The target is a dehydrogenase from Micrococcaceae, or possibly one domain of it.

Target sequence: MGFFSRLRDQRAISRDLGQGVWRRAHDRFVRSLDRVFQVLEGIEDNDLYNEVVVRANELADLLPQVRQLCIDSQKLTPSEDEHIPQATSQVHRALTKSANDLATTAQVIAMMRMQAKDGEETNLKPVEHRAQIVKDDVSQAAKLLADVK

Starting minibinder: DLDEFYSDLLDRFREHGFDDSILDTIREAREQGLSPDEVEDRVDEAFDEILDEFFDNGPSLSALEEFLALMEIFDDFFSFYRR

Co-folded model of the target and the binder:
């Protein structure tokens, strides 16, 4: 259980997220974020670690916005089961896409780490590209929620 | 048509060798009458759980590449149906 997962368990955050799809979307983003930090902690080259951790911190800085989007969506269209409210279904998709792209970012970091361990030349561009996609996904979710309101 | 959507989804995933746990997730979603967005969310959650196990157990580079290819097939299927 990682640091971001422990923050997810706070009682006040739990109440505002409900027990449905918005909580699940929030928790998936948190889980993917923990995975990014778990994978980067295995990087042995200090210069590579320092470059990756900058990108990881930028992704972690998205968490307050993701959390607020989930809370606002729960308030606007409450969910307490597995059915996605129709009015905000595109917001939900954008949020779950952001978590999926964040998990893919962790996978790309893991692949780069293994290539570095094998002595291959490493390229940070795939990590940077995936991180930007996550940022764009969160921005899209924010835009979509604003359009529903 | 939801029945056609599920038929196409199951045929596509079975053809590409998705494991039984993913196929069973889709079959259960079909029995519950979940929408395409809802089954996509359910399968995304299943992928998350598999990926968690990979990172906990130190997967090989080839295993990560194979799993990423499966995720790409999944994304392509749902992108096509959203078109």
């Amino acid at each position: 259980m990682g640091f971001f997962s422990r923050l997810r368990d706070q009682r006040a955050i739990s109440r505002d997220l409900g027990q449905g799809v918005w909580r699940r979307a929030h928790d998936r983003f948190v889980r993917s974020l923990d995975r990014v930090f778990q994978v980067l902690e295995g990087i042995e080259d200090n210069d590579l670690y320092n470059e990756v951790v900058v990108r990881a911190n930028e992704l972690a800085d998205l968490l307050p916005q993701v959390r607020q989007l989930c809370i606002d969506s729960q308030k606007l269209t409450p969910s307490e089961d597995e059915h996605i409210p129709q009015a905000t279904s595109q917001v939900h998709r954008a949020l779950t896409k952001s978590a999926n792209d964040l998990a893919t970012t962790a996978q790309v970091i893991a692949m780069m780490r293994m290539q570095a361990k094998d002595g291959e030349e490493t390229n940070l561009k795939p990590v940077e590209h995936r991180a930007q996609i996550v940022k764009d996904d969160v921005s899209q979710a924010a835009k979509l929620l604003a359009d529903v309101k | 048509d939801l029945d056609e959507f599920y038929s196409d989804l199951l045929d596509r995933f079975r053809e590409h060798g998705f494991d039984d746990s993913i196929l069973d997730t889709i079959r259960e979603a079909r029995e519950q009458g979940l929408s395409p967005d809802e089954v996509e969310d359910r399968v995304d959650e299943a992928f998350d759980e598999i990926l968690d196990e990979f990172f906990d157990n130190g997967p090989s580079l080839s295993a990560l590449e194979e799993f990423l290819a499966l995720m790409e097939i999944f994304d392509d299927f749902f992108s096509f149906y959203r078109r």

All structures and binding effects described here are computed predictions, not laboratory measurements.

Q: Can I order a binder with valine in place of both Leu64 and Phe67, and serine in place of Met71, without losing predicted binding? On binder helix 4, Leu64 rests against target Met111 and Met114, its backbone hydrogen-bonding to Gln107. The other two graze Gln107.

A: No, predicted binding drops, and the starting design stays. The candidate has no reliable pose, perhaps because smaller side chains leave this helix underpacked.

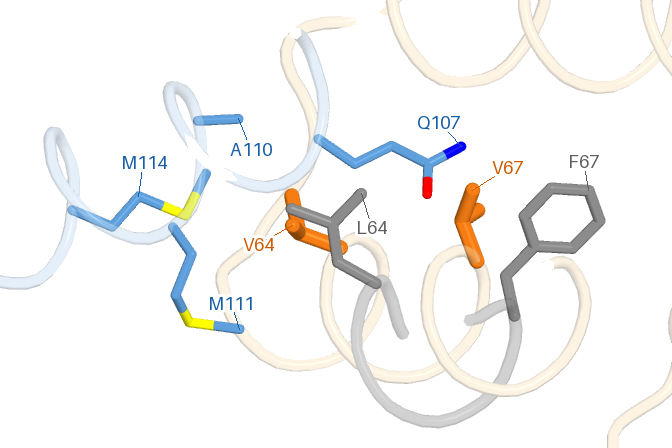
Valine in place of Leu64 and Phe67 near target Gln107, Met111 and Met114, with old side chains gray, new ones orange and target residues blue. The close-ups each come from a single predicted structure, whose polar contacts are dashed; a bond that most other predictions lack is treated as absent in the text.

Q: Which is predicted to bind more strongly, the starting design or one with leucine in place of Asp41? This helix 3 aspartate forms salt bridges with target Arg24 and Arg28 and touches His92.

A: The starting design, by a wide predicted margin. The candidate cannot be placed confidently, suggesting that this version of the binder depends on those bridges.

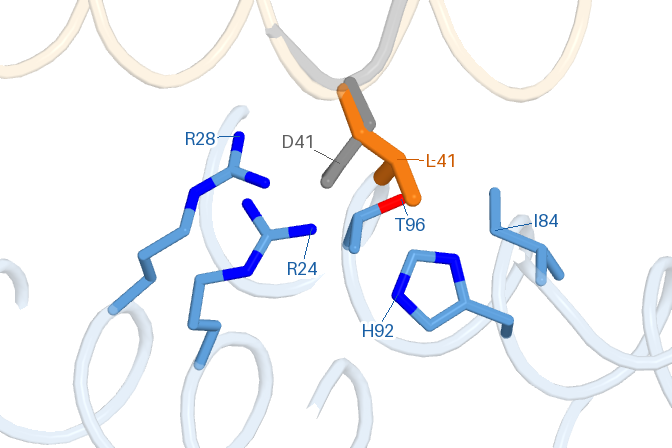
Leucine in place of Asp41, overlaid on the earlier pose near target Arg24, Arg28 and His92.

Q: Would you expect tryptophan in place of Phe55 to help? This helix 3 ring lies against target Arg35, Val39, Ala106 and Gln107.

A: No, it is predicted to hinder binding. No dependable pose emerges, possibly because tryptophan is too bulky here.

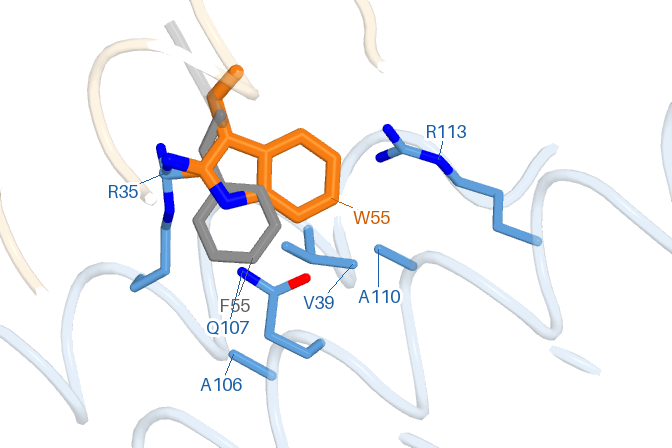
Tryptophan in place of Phe55, near target Arg35, Val39 and Gln107.

Q: Is it deleterious to put asparagine in place of Asp44, methionine in place of Leu64 and lysine in place of Met71? Asp44, on helix 3, grazes target Arg28 and Asn100. Leu64 contacts target Gln107, Met111 and Met114, while Met71 brushes target Thr104 and Gln107.

A: No, it is predicted to be advantageous, and this becomes the best design so far. Asn44 settles against target Asn100, Met64 adds packing against target Gln107, and Lys71 hydrogen-bonds to target Thr104. Together these may outweigh binder Asp48 losing its hold on target Arg35.

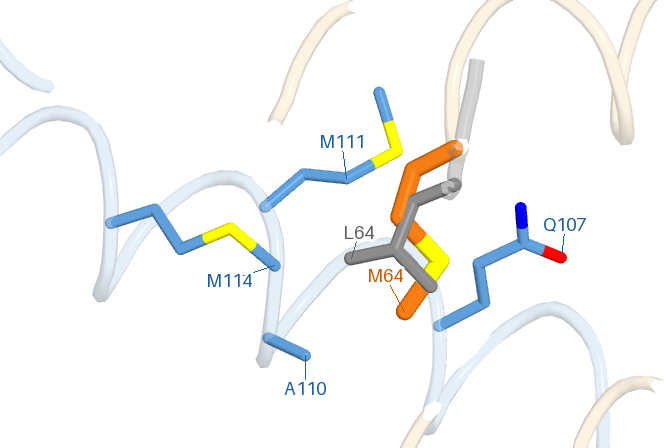
Methionine in place of Leu64, near target Gln107, Met111 and Met114.

Q: Would lysine in place of Phe55 be a gain or a loss? The ring now touches target Ala110 as well as its earlier partners.

A: A large predicted loss, with no trustworthy pose. A positive charge probably suits neither the greasy patch around target Val39 nor nearby Arg35.

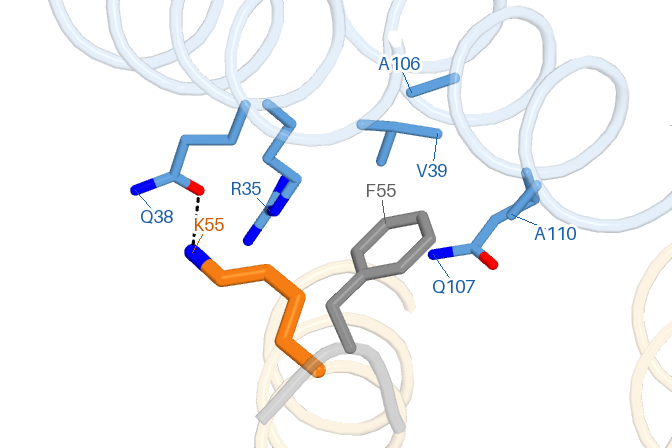
Lysine in place of Phe55, near target Arg35, Val39 and Ala110.

Q: Can I safely order arginine in place of Asp41, asparagine in place of Asp48 and valine in place of Lys71? Both aspartates pair with target Arg28, Asp48 also with target Arg31, and Lys71 bonds to target Thr104.

A: No, predicted binding falls sharply, and the pose is uncertain. Removing acids and adding a positive charge beside the target's arginines plausibly turns attraction into repulsion.

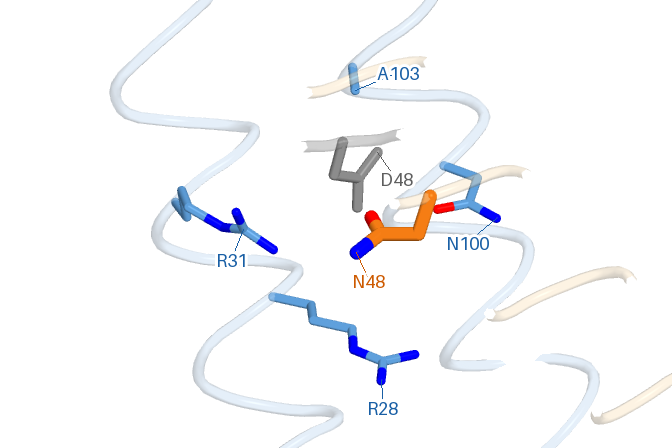
Asparagine in place of Asp48, near target Arg28 and Arg31.

Q: How does a candidate with lysine in place of Glu40, glutamine in place of Glu45 and isoleucine in place of Leu61 rank against the best design so far? Glu40 pairs with target Arg93, Glu45 leans on target Arg28, and Leu61 touches target Met111 and Gln115.

A: The best design so far is predicted to bind much more strongly. The candidate finds no convincing pose. Lys40 may repel target Arg93, though its effect is not isolated.

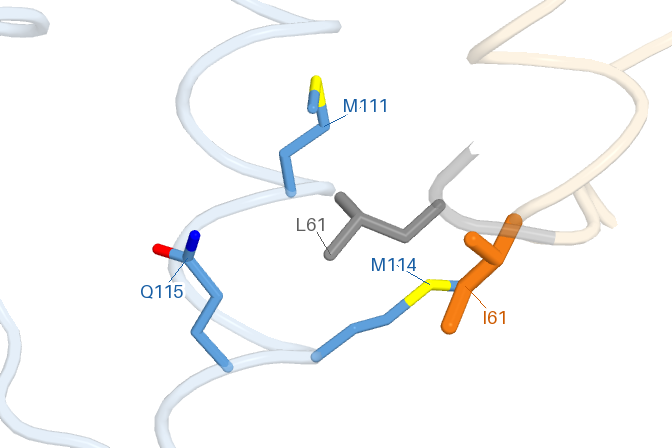
Isoleucine in place of Leu61, near target Met111, Met114 and Gln115.

Q: Should asparagine in place of Asp48, isoleucine in place of Leu51 and leucine in place of Met64 help engagement? Asp48 bridges to target Arg28 and Arg31, Leu51 meets target Ala103 and Gln107, and Met64 lies across target Gln107, Met111 and Met114.

A: No, they are expected to hinder it. Leu64 keeps methionine's partners, but Asn48 and Ile51 only skim the target, so a looser helix 3 is a likely cause.

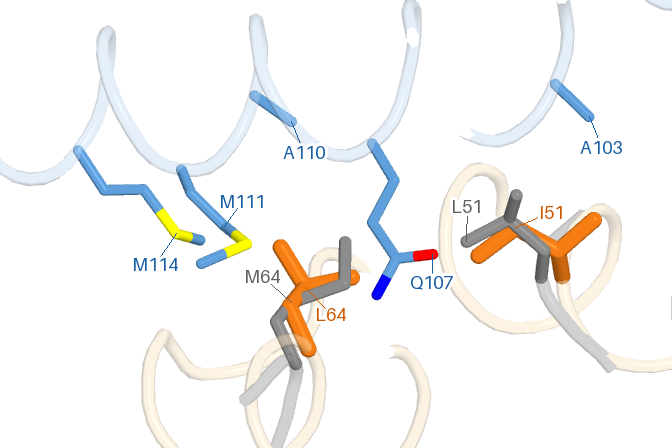
Leucine in place of Met64 and isoleucine in place of Leu51, near target Ala103, Gln107 and Met111.

Q: Is it harmful to put serine in place of Asp1, aspartate in place of Glu45 and leucine in place of Phe55? Asp1 has no lasting target contact, Glu45 touches target Arg28, and Phe55 covers the patch around target Val39.

A: No, it is predicted to be neutral, and the candidate is not kept. Asp45 bridges to target Arg24 and Arg28, Leu55 touches only target Arg35 and Val39, and binder Glu40 loses target Arg93. Gains and losses may cancel.

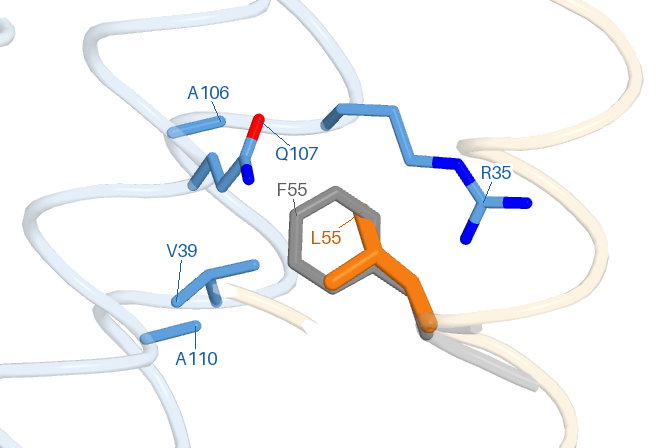
Leucine in place of Phe55, near target Arg35, Val39 and Ala106.

Q: Would histidine in place of Arg42, glutamine in place of Glu45 and leucine in place of Asp52 be a gain or a loss? Along helix 3, Arg42 pairs with target Glu82, Glu45 touches target Arg28, and Asp52 pairs with target Arg31 and Arg35.

A: A predicted loss. His42 hydrogen-bonds to target Glu82, while Gln45 and Leu52 rest against target Arg28 and Arg35, respectively. These contacts probably substitute poorly for salt bridges.

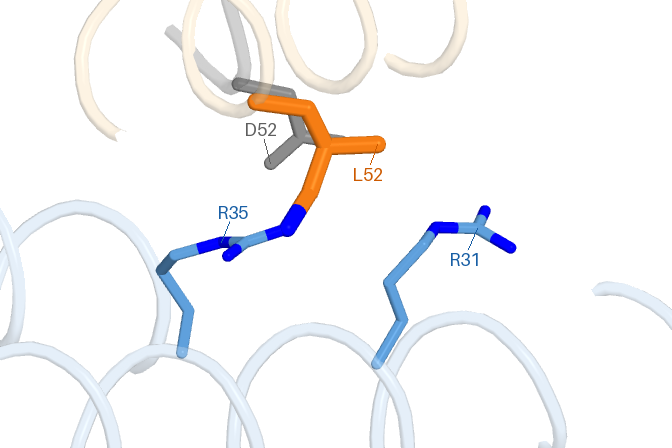
Leucine in place of Asp52, near target Arg31 and Arg35.

Q: Can I order glutamine in place of Glu38, lysine in place of Pro59 and arginine in place of Glu65 without worry? Glu38 hydrogen-bonds to the backbone of target Ile84. Pro59, in a loop, grazes target Met114, and Glu65 grazes target Met111.

A: No, binding is expected to drop. The new residues make only glancing contacts. The missing backbone bond may matter, as may adding positive charge against an arginine-rich target.

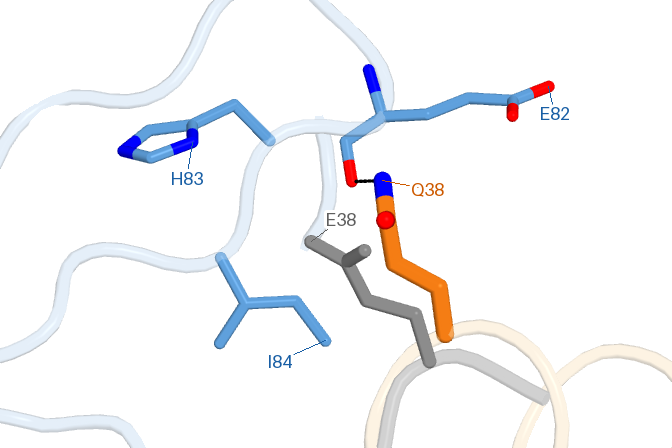
Glutamine in place of Glu38, near target Glu82, His83 and Ile84.

Q: Which is expected to bind more strongly, the best design so far or one with tyrosine in place of Phe67, whose ring rests on target Gln107?

A: The best design so far is predicted to be stronger. Tyr67 hardly reaches target Gln107, and binder Lys71 loses its bond to target Thr104. The added hydroxyl may nudge helix 4 out of position.

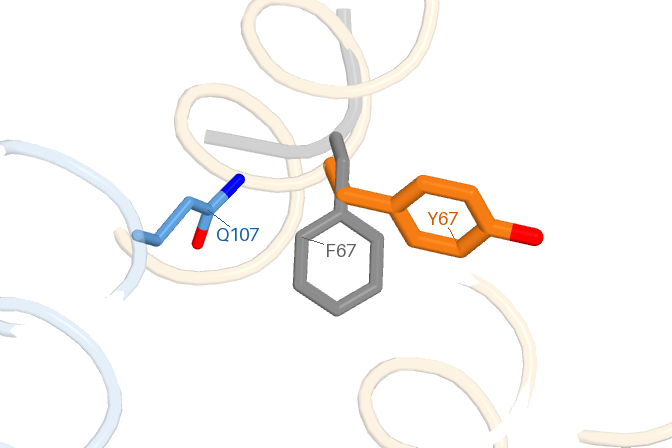
Tyrosine in place of Phe67, near target Gln107.

Q: Would you expect phenylalanine in place of Leu68 to help? This helix 4 leucine sits against target Met111.

A: No, modelled binding weakens. Phe68 reaches target Thr104 and Gln107, but binder Met64 loses its backbone bond to target Gln107 and its contact with Met114. The ring probably crowds its neighbours.

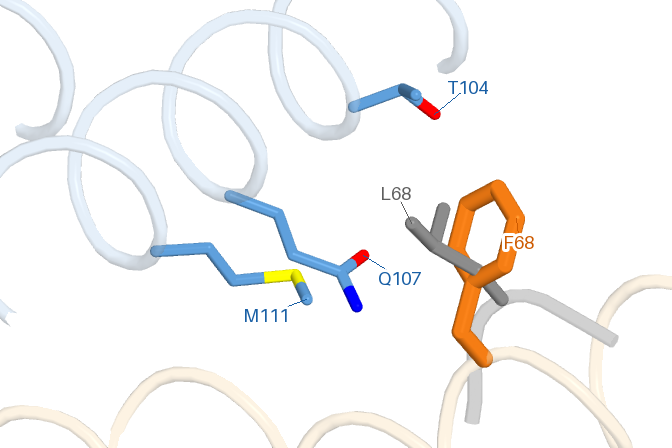
Phenylalanine in place of Leu68, near target Thr104, Gln107 and Met111.

Q: Is leucine in place of Asp41 deleterious in the best design so far? Here the aspartate touches target His92 and bridges to Arg28, but not Arg24.

A: No, it is predicted to be advantageous and is carried forward. Leu41 nestles against target His92 and Thr96. The same replacement fared badly in the starting design, where Asp41 also held target Arg24, so the charge may now be cheaper to give up.

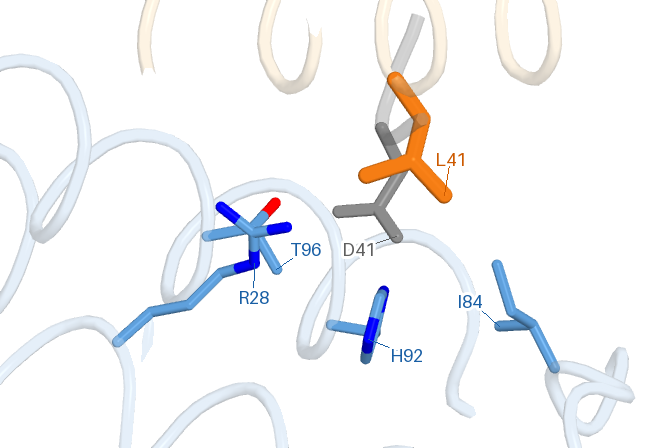
Leucine in place of Asp41, near target Arg28, His92 and Thr96.

Q: Would glutamine in place of Asp75, glutamate in place of Ser79 and phenylalanine in place of Arg82 be a gain or a loss? On helix 4, Asp75 and Arg82 face like charges, target Asp101 and Arg93 respectively. Ser79 has no stable partner.

A: A predicted gain, and all three are kept. Gln75 brushes target Asp101, Glu79 bridges to target Lys97, and Phe82 lies against target Arg93. Less repulsion and a new charge pair probably help, though their shares cannot be separated.

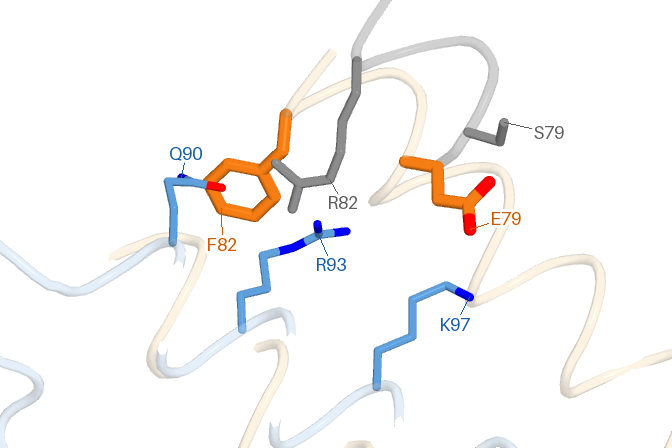
Phenylalanine in place of Arg82 and glutamate in place of Ser79, near target Gln90, Arg93 and Lys97.

Q: Can I order aspartate in place of Glu45, which now pairs with target Arg24, without losing predicted binding?

A: Yes, predicted binding holds steady, though Glu45 stays. Asp45 bridges to target Arg24 and Arg28 with no clear benefit, suggesting that either acid serves.

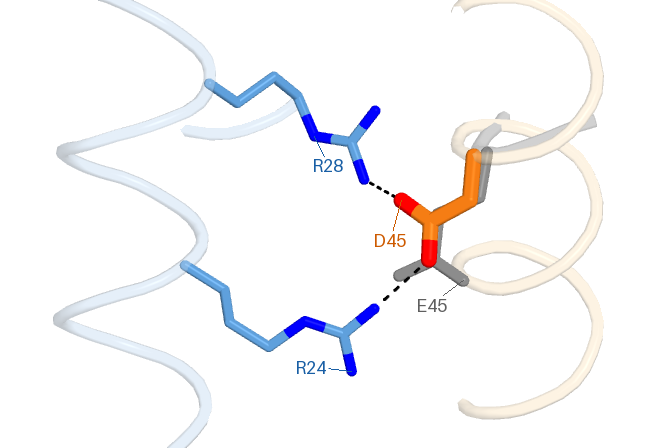
Aspartate in place of Glu45, near target Arg24 and Arg28.

Q: How does leucine in place of Phe55, on its own, rank against the best design so far? The ring currently touches target Arg35, Val39 and Ala106.

A: The candidate is predicted to be stronger and is adopted. Leu55 keeps target Arg35 and Val39, while binder Leu41, Asp48 and Lys71 gain contacts with target Arg24, Arg35 and Gln107, respectively. A smaller hydrophobic side chain may let both helices seat better.

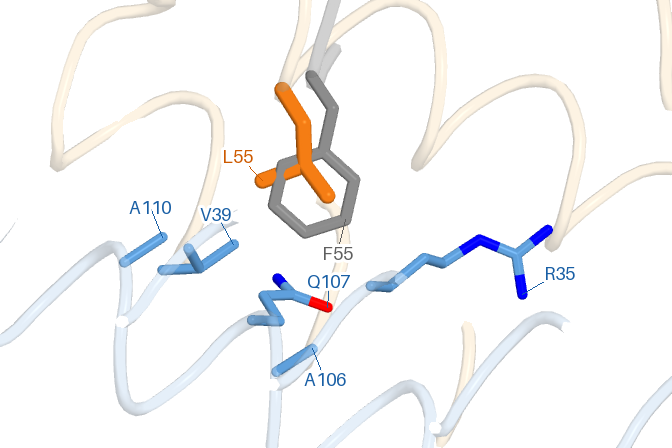
Leucine in place of Phe55, near target Arg35, Val39 and Gln107.

Q: Should glutamate in place of Leu23, glutamine in place of Glu38 and aspartate in place of Glu72 help engagement? Leu23, on helix 2, has no regular target contact. Glu38 skims the target loop from Glu82 to Ile84, and Glu72 pairs with target Arg130.

A: No, they are predicted to hinder it greatly. Gln38 bonds to the backbone of target Glu82 and Asp72 keeps the bridge, but packing is lost at target Arg24, Ile84 and Arg93. A charge at position 23 might disturb the binder's own fold.

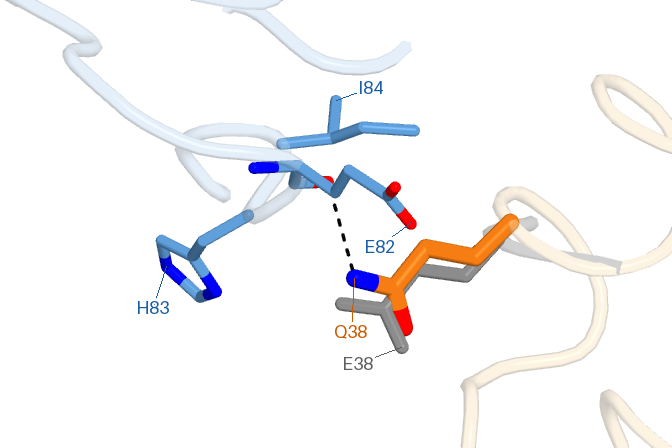
Glutamine in place of Glu38, near target Glu82, His83 and Ile84.

Q: Is serine in place of Asp1 deleterious on its own? This terminal residue makes no lasting contact with the target.

A: Yes, it is predicted to be strongly deleterious. Ser1 finds no partner either, yet packing is lost at target Arg24, Ile84 and Arg93. Local contacts do not explain this, and the same replacement was part of a neutral candidate earlier.

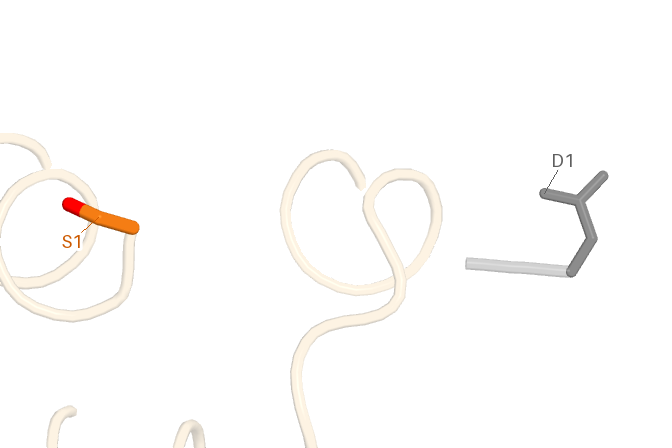
Serine in place of Asp1, with the old binder overlaid on the new pose and no target residue close enough to draw.

The overall best design carries Leu41, Asn44, Leu55, Met64, Lys71, Gln75, Glu79 and Phe82, and is predicted to bind far better than the start, with a confidently modelled interface.

Final sequence: DLDEFYSDLLDRFREHGFDDSILDTIREAREQGLSPDEVELRVNEAFDEILDEFLDNGPSLSAMEEFLALKEIFQDFFEFYFR

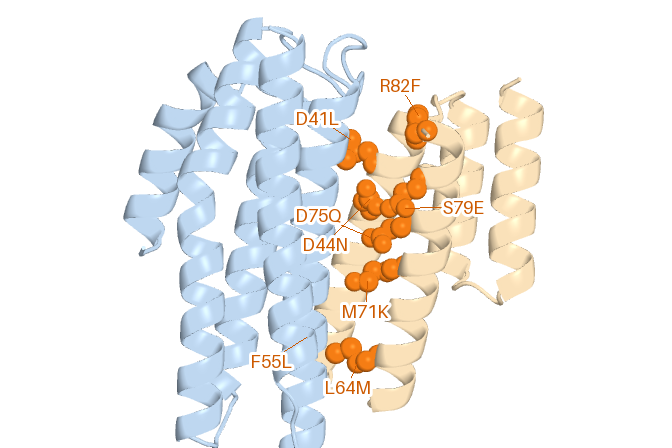
The final complex, with the target pale blue, the binder pale orange and side chains that differ from the start as orange spheres.

The predictions favor a binder whose helices 3 and 4 complement the target's charges. That means acids at binder positions 40, 45, 48, 52 and 72, facing target Arg93, Arg24, Arg28, Arg35 and Arg130, respectively, and arginine at 42 facing target Glu82. They also favor, as a group, uncharged residues at 75 and 82 with an acid at 79. Binder Asn44 and Lys71 supply hydrogen bonds to target Asn100, Thr104 and Gln107.

For packing, the predictions favor hydrophobic side chains at binder positions 51, 61, 64 and 67, around target Gln107 and Met111, and a moderately sized one at 55, against target Arg35 and Val39. Leucine at 41, against target His92, is favored only in the later setting, so a rejected replacement can deserve another try. The predictions argue against tryptophan or lysine at 55, tyrosine at 67, phenylalanine at 68, serine alone at 1, and combinations that put new positive charges beside the target's arginines.